# Mutations in a nanobody designed against a Lentibacillus tellurite methyltransferase

## The starting design

The starting design is a 114-residue nanobody (VHH), modelled against a helical site on a Lentibacillus tellurite methyltransferase, of which the sequence below may be one domain. All structures and binding effects described here are computed, not measured.

Target: MDIERLAYNIKYYREQNGWTQLQLADLMLVSRSVIAKWENGAVKPDIDALTRMSQLFHISLDRLVSNHRLRDDLMKDAEREYQAGLKPLDAETVALADYLMMHPDVKEQIYHVKDMPFKKQQSLFRLMNAMMQEFDLYHS

Starting nanobody: QVQLVESGGGLVQVGGSLRLSCVVSGSVKNLPLMGWYRQAPGKRREMVADITIFGNTNYAGSVKGRFTISRDNAKKTSYLQMNNVKPEDTGVYYCRLLSRGDYWGQGTQVTVSS

A model of the two together, with the target as the first chain:
């Protein structure tokens, strides 16, 4: 269990529900200080607390405690690569990765494209680019 | 000692309505999350709806738009208003309280007849 990733997820799902730390504390029957310590990684919630949070957030315990989705890892990798000058990654690239995580059908299609022969990929991208230029006229 | 007592179950015709109630009694100060679950014969118990003490609600997809959960904090009571019921809604409905402990009622039968 990665306590830093767990702390991020607790804060994320609390904010997704529109709750303050005090409100989550009331739902968890703990002090606000305990919530703050969970969210900054100073204290690890026990299994009963994790189970209770999964029920309050309506997510699986596995999603809450184990695999932080790619988002945190992509953000760390993007910052590392950007600072090293190896690859220019920006907020839009990270946001696109986050979008693909939420849209598995789109991700699957893009993954198929990456396995195409290089010339087919270039042809597809040229067609896409032309279509996007036409869309600059914006149809309502 | 904490006890949950369901009422309001019974026979209802397809398309009809039924209101379930769950009263919590005993030494419990706060009721952070109250919910309703159901179990059809041969199936696992599934969440139907729940509601926090702040009024936030969540529903199973199969009941959205047809069922409404509500609560009366002063009476320590949750309600499940079941509208436009379907045969699939038949089962035993259990009230749940998630407080310091995880408490369940005995269940009340709901039977949807055509």
């Amino acid at each position: 269990m990665d306590i830093e990733r767990l702390a991020y997820n607790i804060k994320y799902y609390r904010e997704q529900n529109g709750w303050t730390q005090l409100q989550l504390a009331d739902l968890m029957l703990v002090s606000r200080s305990v919530i703050a310590k969970w969210e900054n990684g100073a204290v690890k919630p026990d299994i009963d607390a994790l189970t209770r949070m999964s029920q309050l957030f309506h997510i699986s315990l596995d999603r809450l405690v184990s695999n932080h989705r790619l988002r945190d890892d992509l953000m760390k990798d993007a910052e590392r690569e950007y600072q090293a000058g190896l690859k220019p990654l920006d907020a839009e690239t990270v946001a696109l990765a986050d979008y693909l995580m939420m849209h598995p059908d789109v991700k699957e299609q893009i993954y198929h494209v990456k396995d195409m022969p290089f010339k087919k990929q270039q042809s597809l991208f040229r067609l896409m680019n032309a279509m996007m230029q036409e869309f600059d006229l914006y149809h309502s | 000692q904490v006890q949950l007592v369901e009422s309001g179950g019974g026979l209802v015709q397809v398309g009809g309505s039924l209101r379930l109630s769950c009263v919590v009694s005993g030494s419990v100060k706060n009721l952070p999350l109250m919910g309703w679950y159901r179990q059809a014969p041969g199936k696992r118990r599934e969440m139907v709806a729940d509601i926090t003490i702040f009024g936030n609600t969540n529903y199973a997809g199969s009941v959205k738009g047809r069922f409404t959960i509500s609560r009366d904090n002063a009476k320590k009571t949750s309600y499940l208003q079941m509208n436009n019921v379907k045969p699939e809604d038949t089962g035993v409905y259990y009230c749940r309280l998630l407080s310091r402990g995880d408490y369940w009622g005995q269940g009340t039968q709901v039977t949807v007849s055509s």

Numbering is sequential along each chain rather than by an antibody scheme. Target residues are always marked as such, and all others belong to the nanobody.

In CDR1, P32 rests on target L27 and L29, and L33 on target L56. In CDR2, T52 meets target L27, while F54 covers target Q23, D26 and L27. D50 and N58 lie against target H58 and N56 against target W19, with D50 and N56 also forming hydrogen bonds to these partners. In CDR3, R96 hydrogen-bonds to target Q55, L98 contacts target R52 and Q55, S99 makes a backbone hydrogen bond with target R52, and R100 touches target L29.

Each mutant is built on and compared with the running best, initially this design.

## Mutant 1: T52R and N56R

T52R with N56R is predicted to impair binding severely. The original CDR2 residues sit against target L27 and W19, but the mutant has no reliable pose from which to read new contacts. Two long, charged side chains may be hard to accommodate on this largely nonpolar patch.

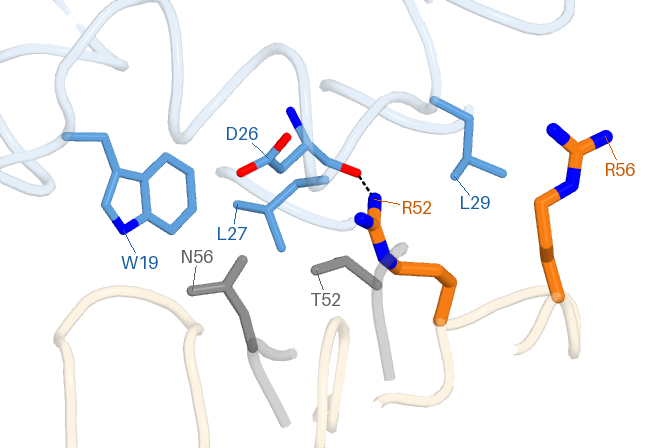
T52R and N56R near target W19, D26, L27 and L29, with old side chains in gray, new ones in orange and target residues in blue. Each close-up shows one of several predicted models, with close polar atoms joined by dashes; a bond that most other predictions lack is treated as absent in the text.

## Mutant 2: T52N and N58Y

Computed binding goes up with T52N and N58Y, and this mutant becomes the running best. Both CDR2 positions keep their partners, target L27 and H58 respectively. Elsewhere, N30 reaches target L29, while N56 loses its packing against target W19. Tyrosine plausibly offers the histidine ring a broader surface than asparagine does, although the two mutations cannot be judged separately.

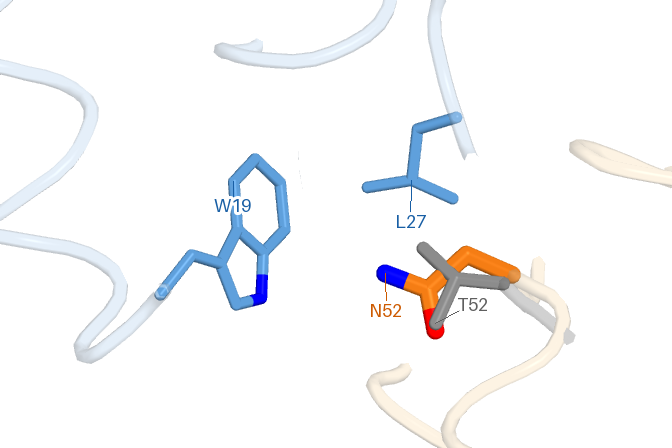
T52N beside target W19 and L27.

## Mutant 3: Y58N and R100N

The combination of Y58N and R100N is far inferior by the score. N58 still meets target H58, but N100 only grazes target L29, and N30 loses that leucine too. Shortening both side chains probably leaves less surface buried, since even arginine can cover a leucine with its aliphatic stem.

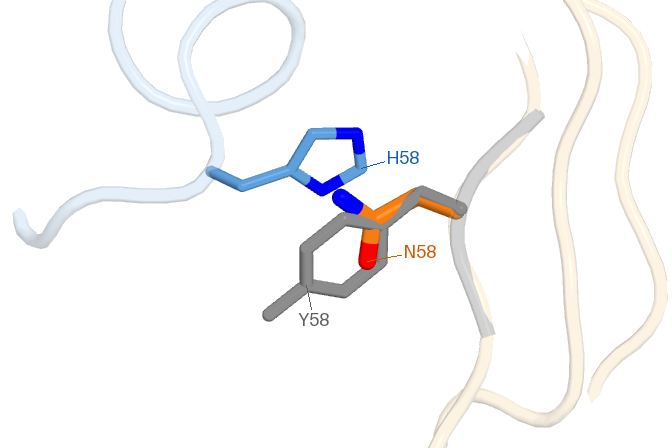
Y58N and target H58, with the previous binder superposed on the new pose.

## Mutant 4: P32V and F54S

With P32V and F54S, computed binding falls sharply. In the running best, P32 spans target L27 and L29, and F54 covers target Q23 and L27. The mutant cannot be placed with confidence. Losing both proline's rigidity and a large aromatic ring may undermine the nonpolar contact around target L27.

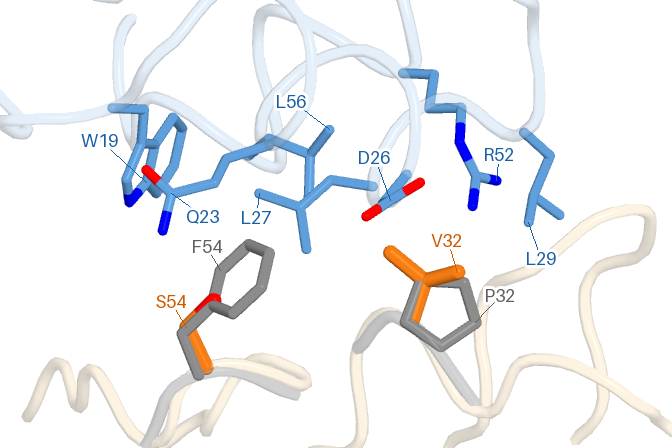
P32V and F54S, superposed on the earlier pose, among target W19, Q23, D26, L27, L29, R52 and L56.

## Mutant 5: F54Y and R96N

F54Y plus R96N is also predicted to impair binding greatly. No dependable pose shows what becomes of the contacts of F54 with target Q23 and L27, or of the hydrogen bond from R96 to target Q55. Asparagine may be too short to make that bond, or the added hydroxyl at position 54 may fit poorly.

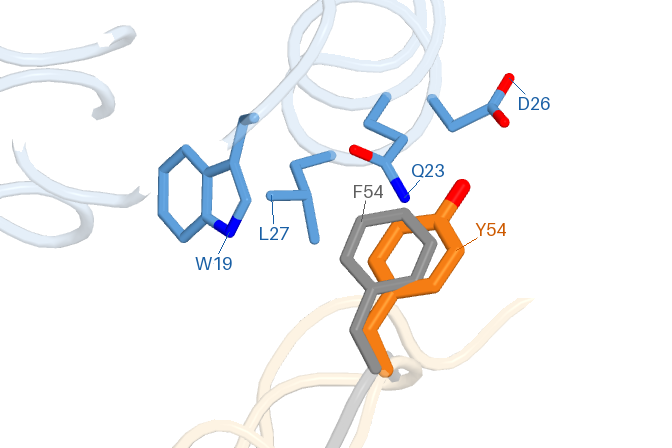
F54Y near target W19, Q23, D26 and L27.

## Mutant 6: N30L and R100M

Introducing N30L and R100M makes the design much inferior by the score. Both original residues touch target L29, and the mutant's placement is uncertain. Nonpolar replacements would seem to suit a leucine, so the known contacts do not explain this result.

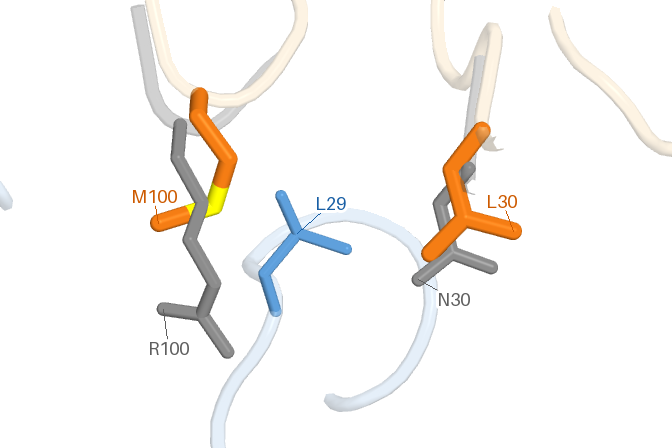
N30L and R100M around target L29.

## Mutant 7: N30R, M34L and N52T

Together, N30R, M34L and N52T are predicted to improve binding, and all three are carried forward. In CDR1, where N30 simply touched target L29, R30 forms a salt bridge with target D26. The restored T52 contacts target W19 as well as L27, while F54 regains target D26 and N56 again lies against target W19. Neither residue at position 34 makes a steady target contact. The charge pair and fuller CDR2 packing are both plausible contributors.

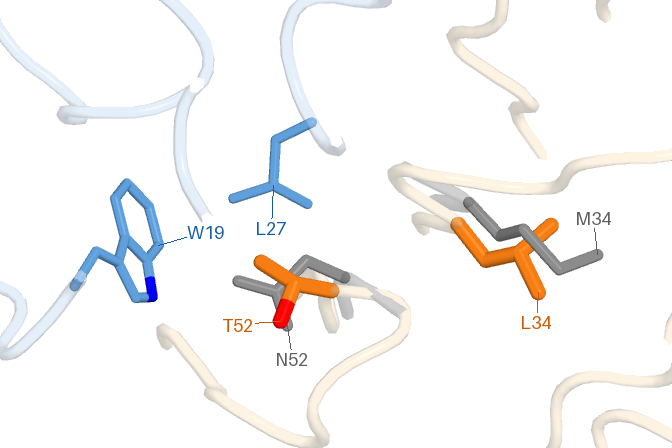
N52T and M34L, shown with target W19 and L27.

## Mutant 8: N56R and L98I

Computed binding goes down with N56R and L98I. R56 stays against target W19 but trades its hydrogen bond there for bonds to target N17 and the backbone of target L56. I98 keeps target Q55 and loses target R52, and the hydrogen bonds from R96 to target Q55 and from S99 to target R52 disappear. Isoleucine's branch near the backbone may unsettle CDR3, at a cost the new CDR2 bonds do not repay.

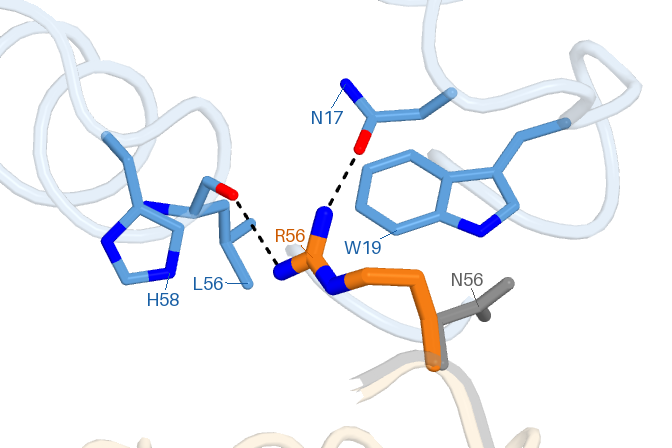
N56R among target N17, W19, L56 and H58.

## Mutant 9: L33F and I53Q

The mutant carrying L33F and I53Q is inferior by the score. F33 meets target L56 as leucine did, and Q53 settles against target L27, which isoleucine scarcely reached. L98 also gains a backbone hydrogen bond with target R52. These contacts do not account for the decline, though a bulkier ring or a polar amide could be awkward beside the target's leucines.

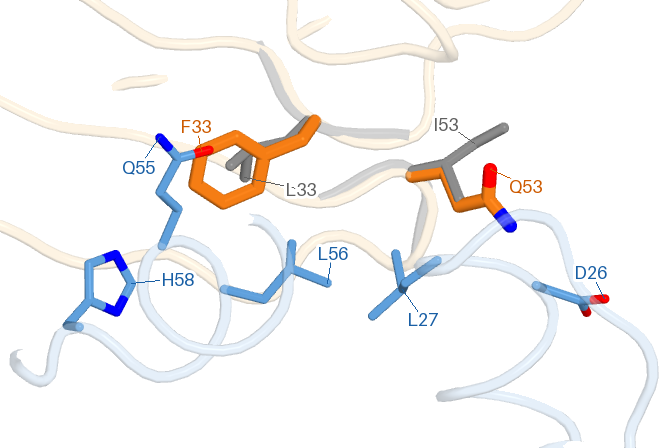
L33F and I53Q near target D26, L27, Q55, L56 and H58, with the previous binder superposed on the new pose.

## Mutant 10: T52K, I53L and Y58H

T52K, I53L and Y58H are jointly predicted to impair binding. K52 retains target W19 but leaves target L27, instead contacting target L56 and hydrogen-bonding to target H58. Position 53 remains marginal to target L27, the new histidine at 58 still meets target H58, and N56 adds a bond to the backbone of target N17. The extra polar contacts may not offset poorer coverage of target L27 and a smaller ring at position 58.

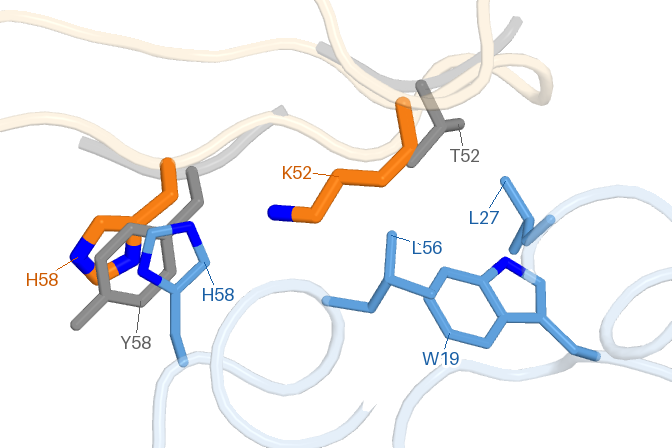
T52K and Y58H with target W19, L27, L56 and H58.

## Mutant 11: L98F and S99D

A large drop in computed binding follows L98F and S99D. Beforehand, L98 lies against target R52 and Q55, and S99 bonds to target R52 through the backbone. Afterwards no pose is trustworthy. Aspartate might be expected to suit the nearby arginine, but it, the rigid phenyl ring or both may disturb the fit of CDR3.

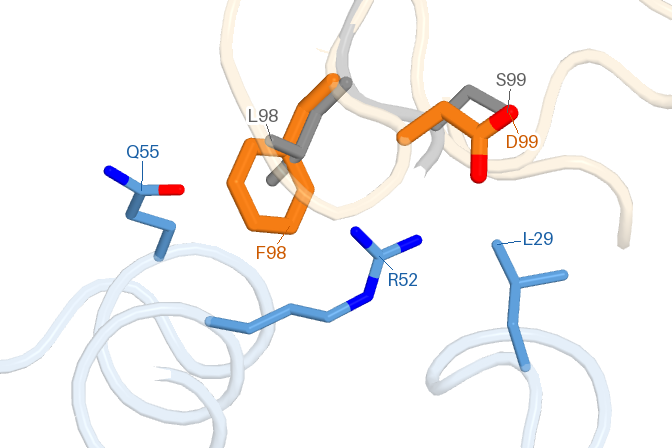
L98F and S99D, superposed on the earlier pose, near target L29, R52 and Q55.

## Mutant 12: R96Y and L98M

With R96Y and L98M the design is superior by the score, and it becomes the running best. Y96 preserves the hydrogen bond to target Q55, while M98 keeps target R52 and Q55 and extends to target L56. Flexible, unbranched methionine may follow this helix more closely than leucine. Removing a positive charge near target R52 could also help.

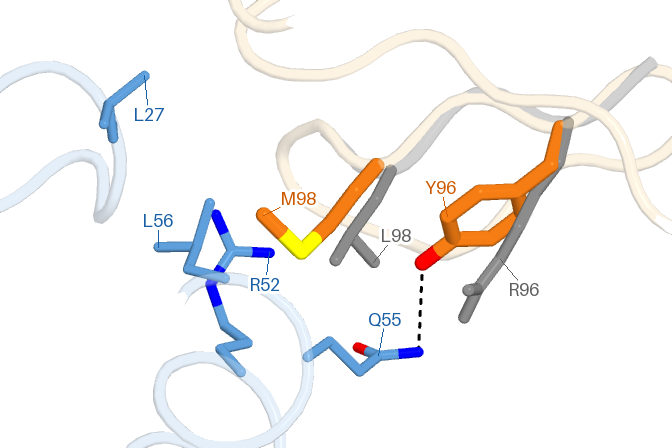
L98M and R96Y with target L27, R52, Q55 and L56.

## Mutant 13: N56I and M98Y

Computed binding declines steeply with N56I and M98Y, and the mutant's pose is unresolved. Isoleucine cannot reproduce a side-chain hydrogen bond to target W19, and tyrosine may be too bulky where M98 fits against target R52, Q55 and L56.

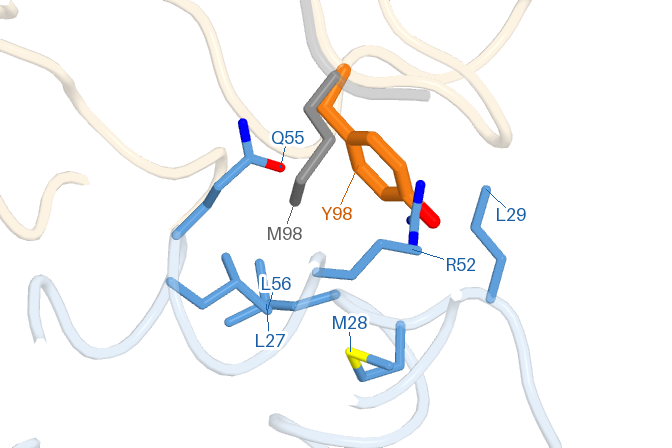
M98Y, superposed on the earlier pose, among target L27, M28, L29, R52, Q55 and L56.

## Mutant 14: N56F and Y96R

Pairing N56F with Y96R is predicted to impair binding substantially. F56 lies against target W19 without the hydrogen bond that N56 made, R96 still bonds to target Q55, and the pose shifts. Aromatic contact may be a poor substitute for the lost bond, although the reversion at position 96 could share the cost.

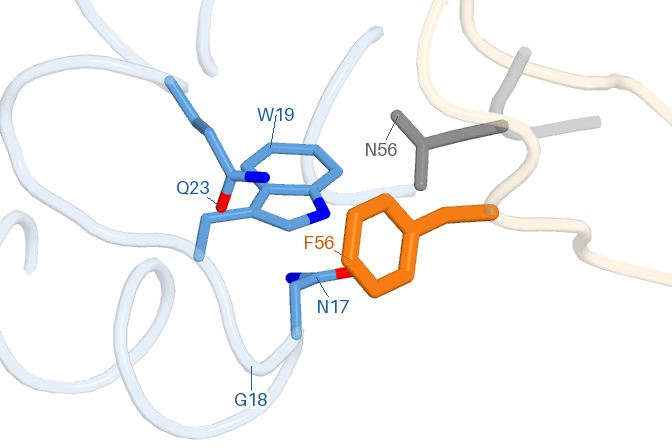
N56F near target N17, G18, W19 and Q23.

## Mutant 15: Y58L and S99A

Y58L combined with S99A is far inferior by the score. L58 still touches target H58, A99 keeps the backbone bond with target R52, and R100 gains another to the same residue. The contacts offer little explanation, but the loss of the aromatic ring or the serine hydroxyl may matter.

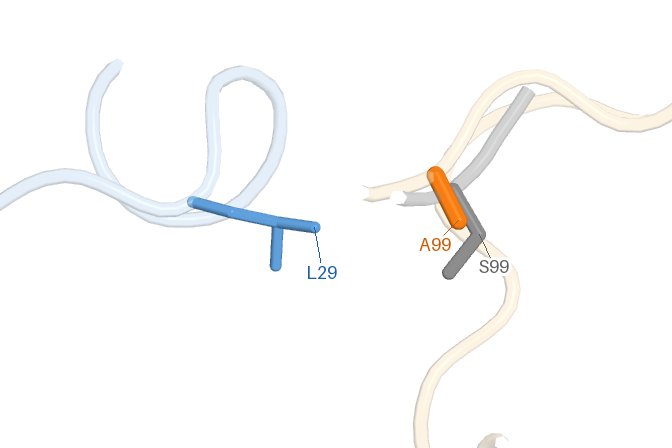
S99A beside target L29.

## The final design

The best design overall is mutant 12, which differs from the start by N30R, M34L, N58Y, R96Y and L98M. It is far superior to the starting design by the score, and its predicted interface is moderately confident.

Final nanobody: QVQLVESGGGLVQVGGSLRLSCVVSGSVKRLPLLGWYRQAPGKRREMVADITIFGNTYYAGSVKGRFTISRDNAKKTSYLQMNNVKPEDTGVYYCYLMSRGDYWGQGTQVTVSS

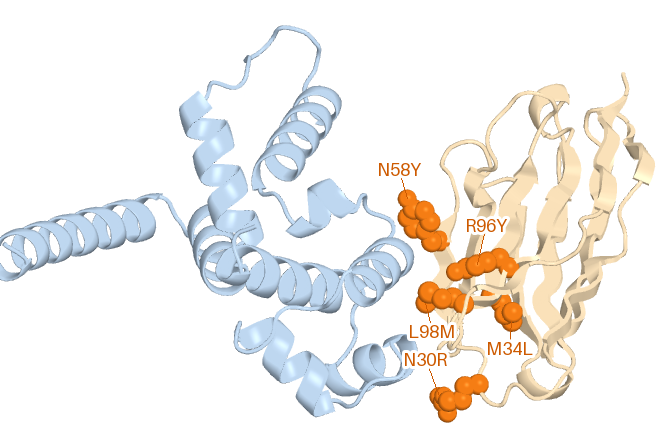
The final complex, with the target in pale blue, the binder in pale orange and side chains that differ from the start as orange spheres.

## What the predictions favor

No mutation was tested alone, so preferences at individual positions are inferences. The predictions favor covering target L27, L29 and L56 with P32, L33, F54 and a flexible methionine at 98, plus a compact residue such as threonine at 52. Around this core they favor arginine at 30 to pair with target D26, asparagine at 56 to bond with target W19, and D50 with tyrosine at 58 against target H58. In CDR3, tyrosine at 96 and the backbone of S99 hold target Q55 and R52 respectively.

Changes to avoid, seen only in mutants with poorer predicted binding, include long cationic residues at 52, replacements for F54 or N56, smaller residues in place of Y58, and aromatic or β-branched residues at 98. Added hydrogen bonds alone do not ensure better computed binding, and the predictions favor extending the interface while preserving its existing packing and polar anchors.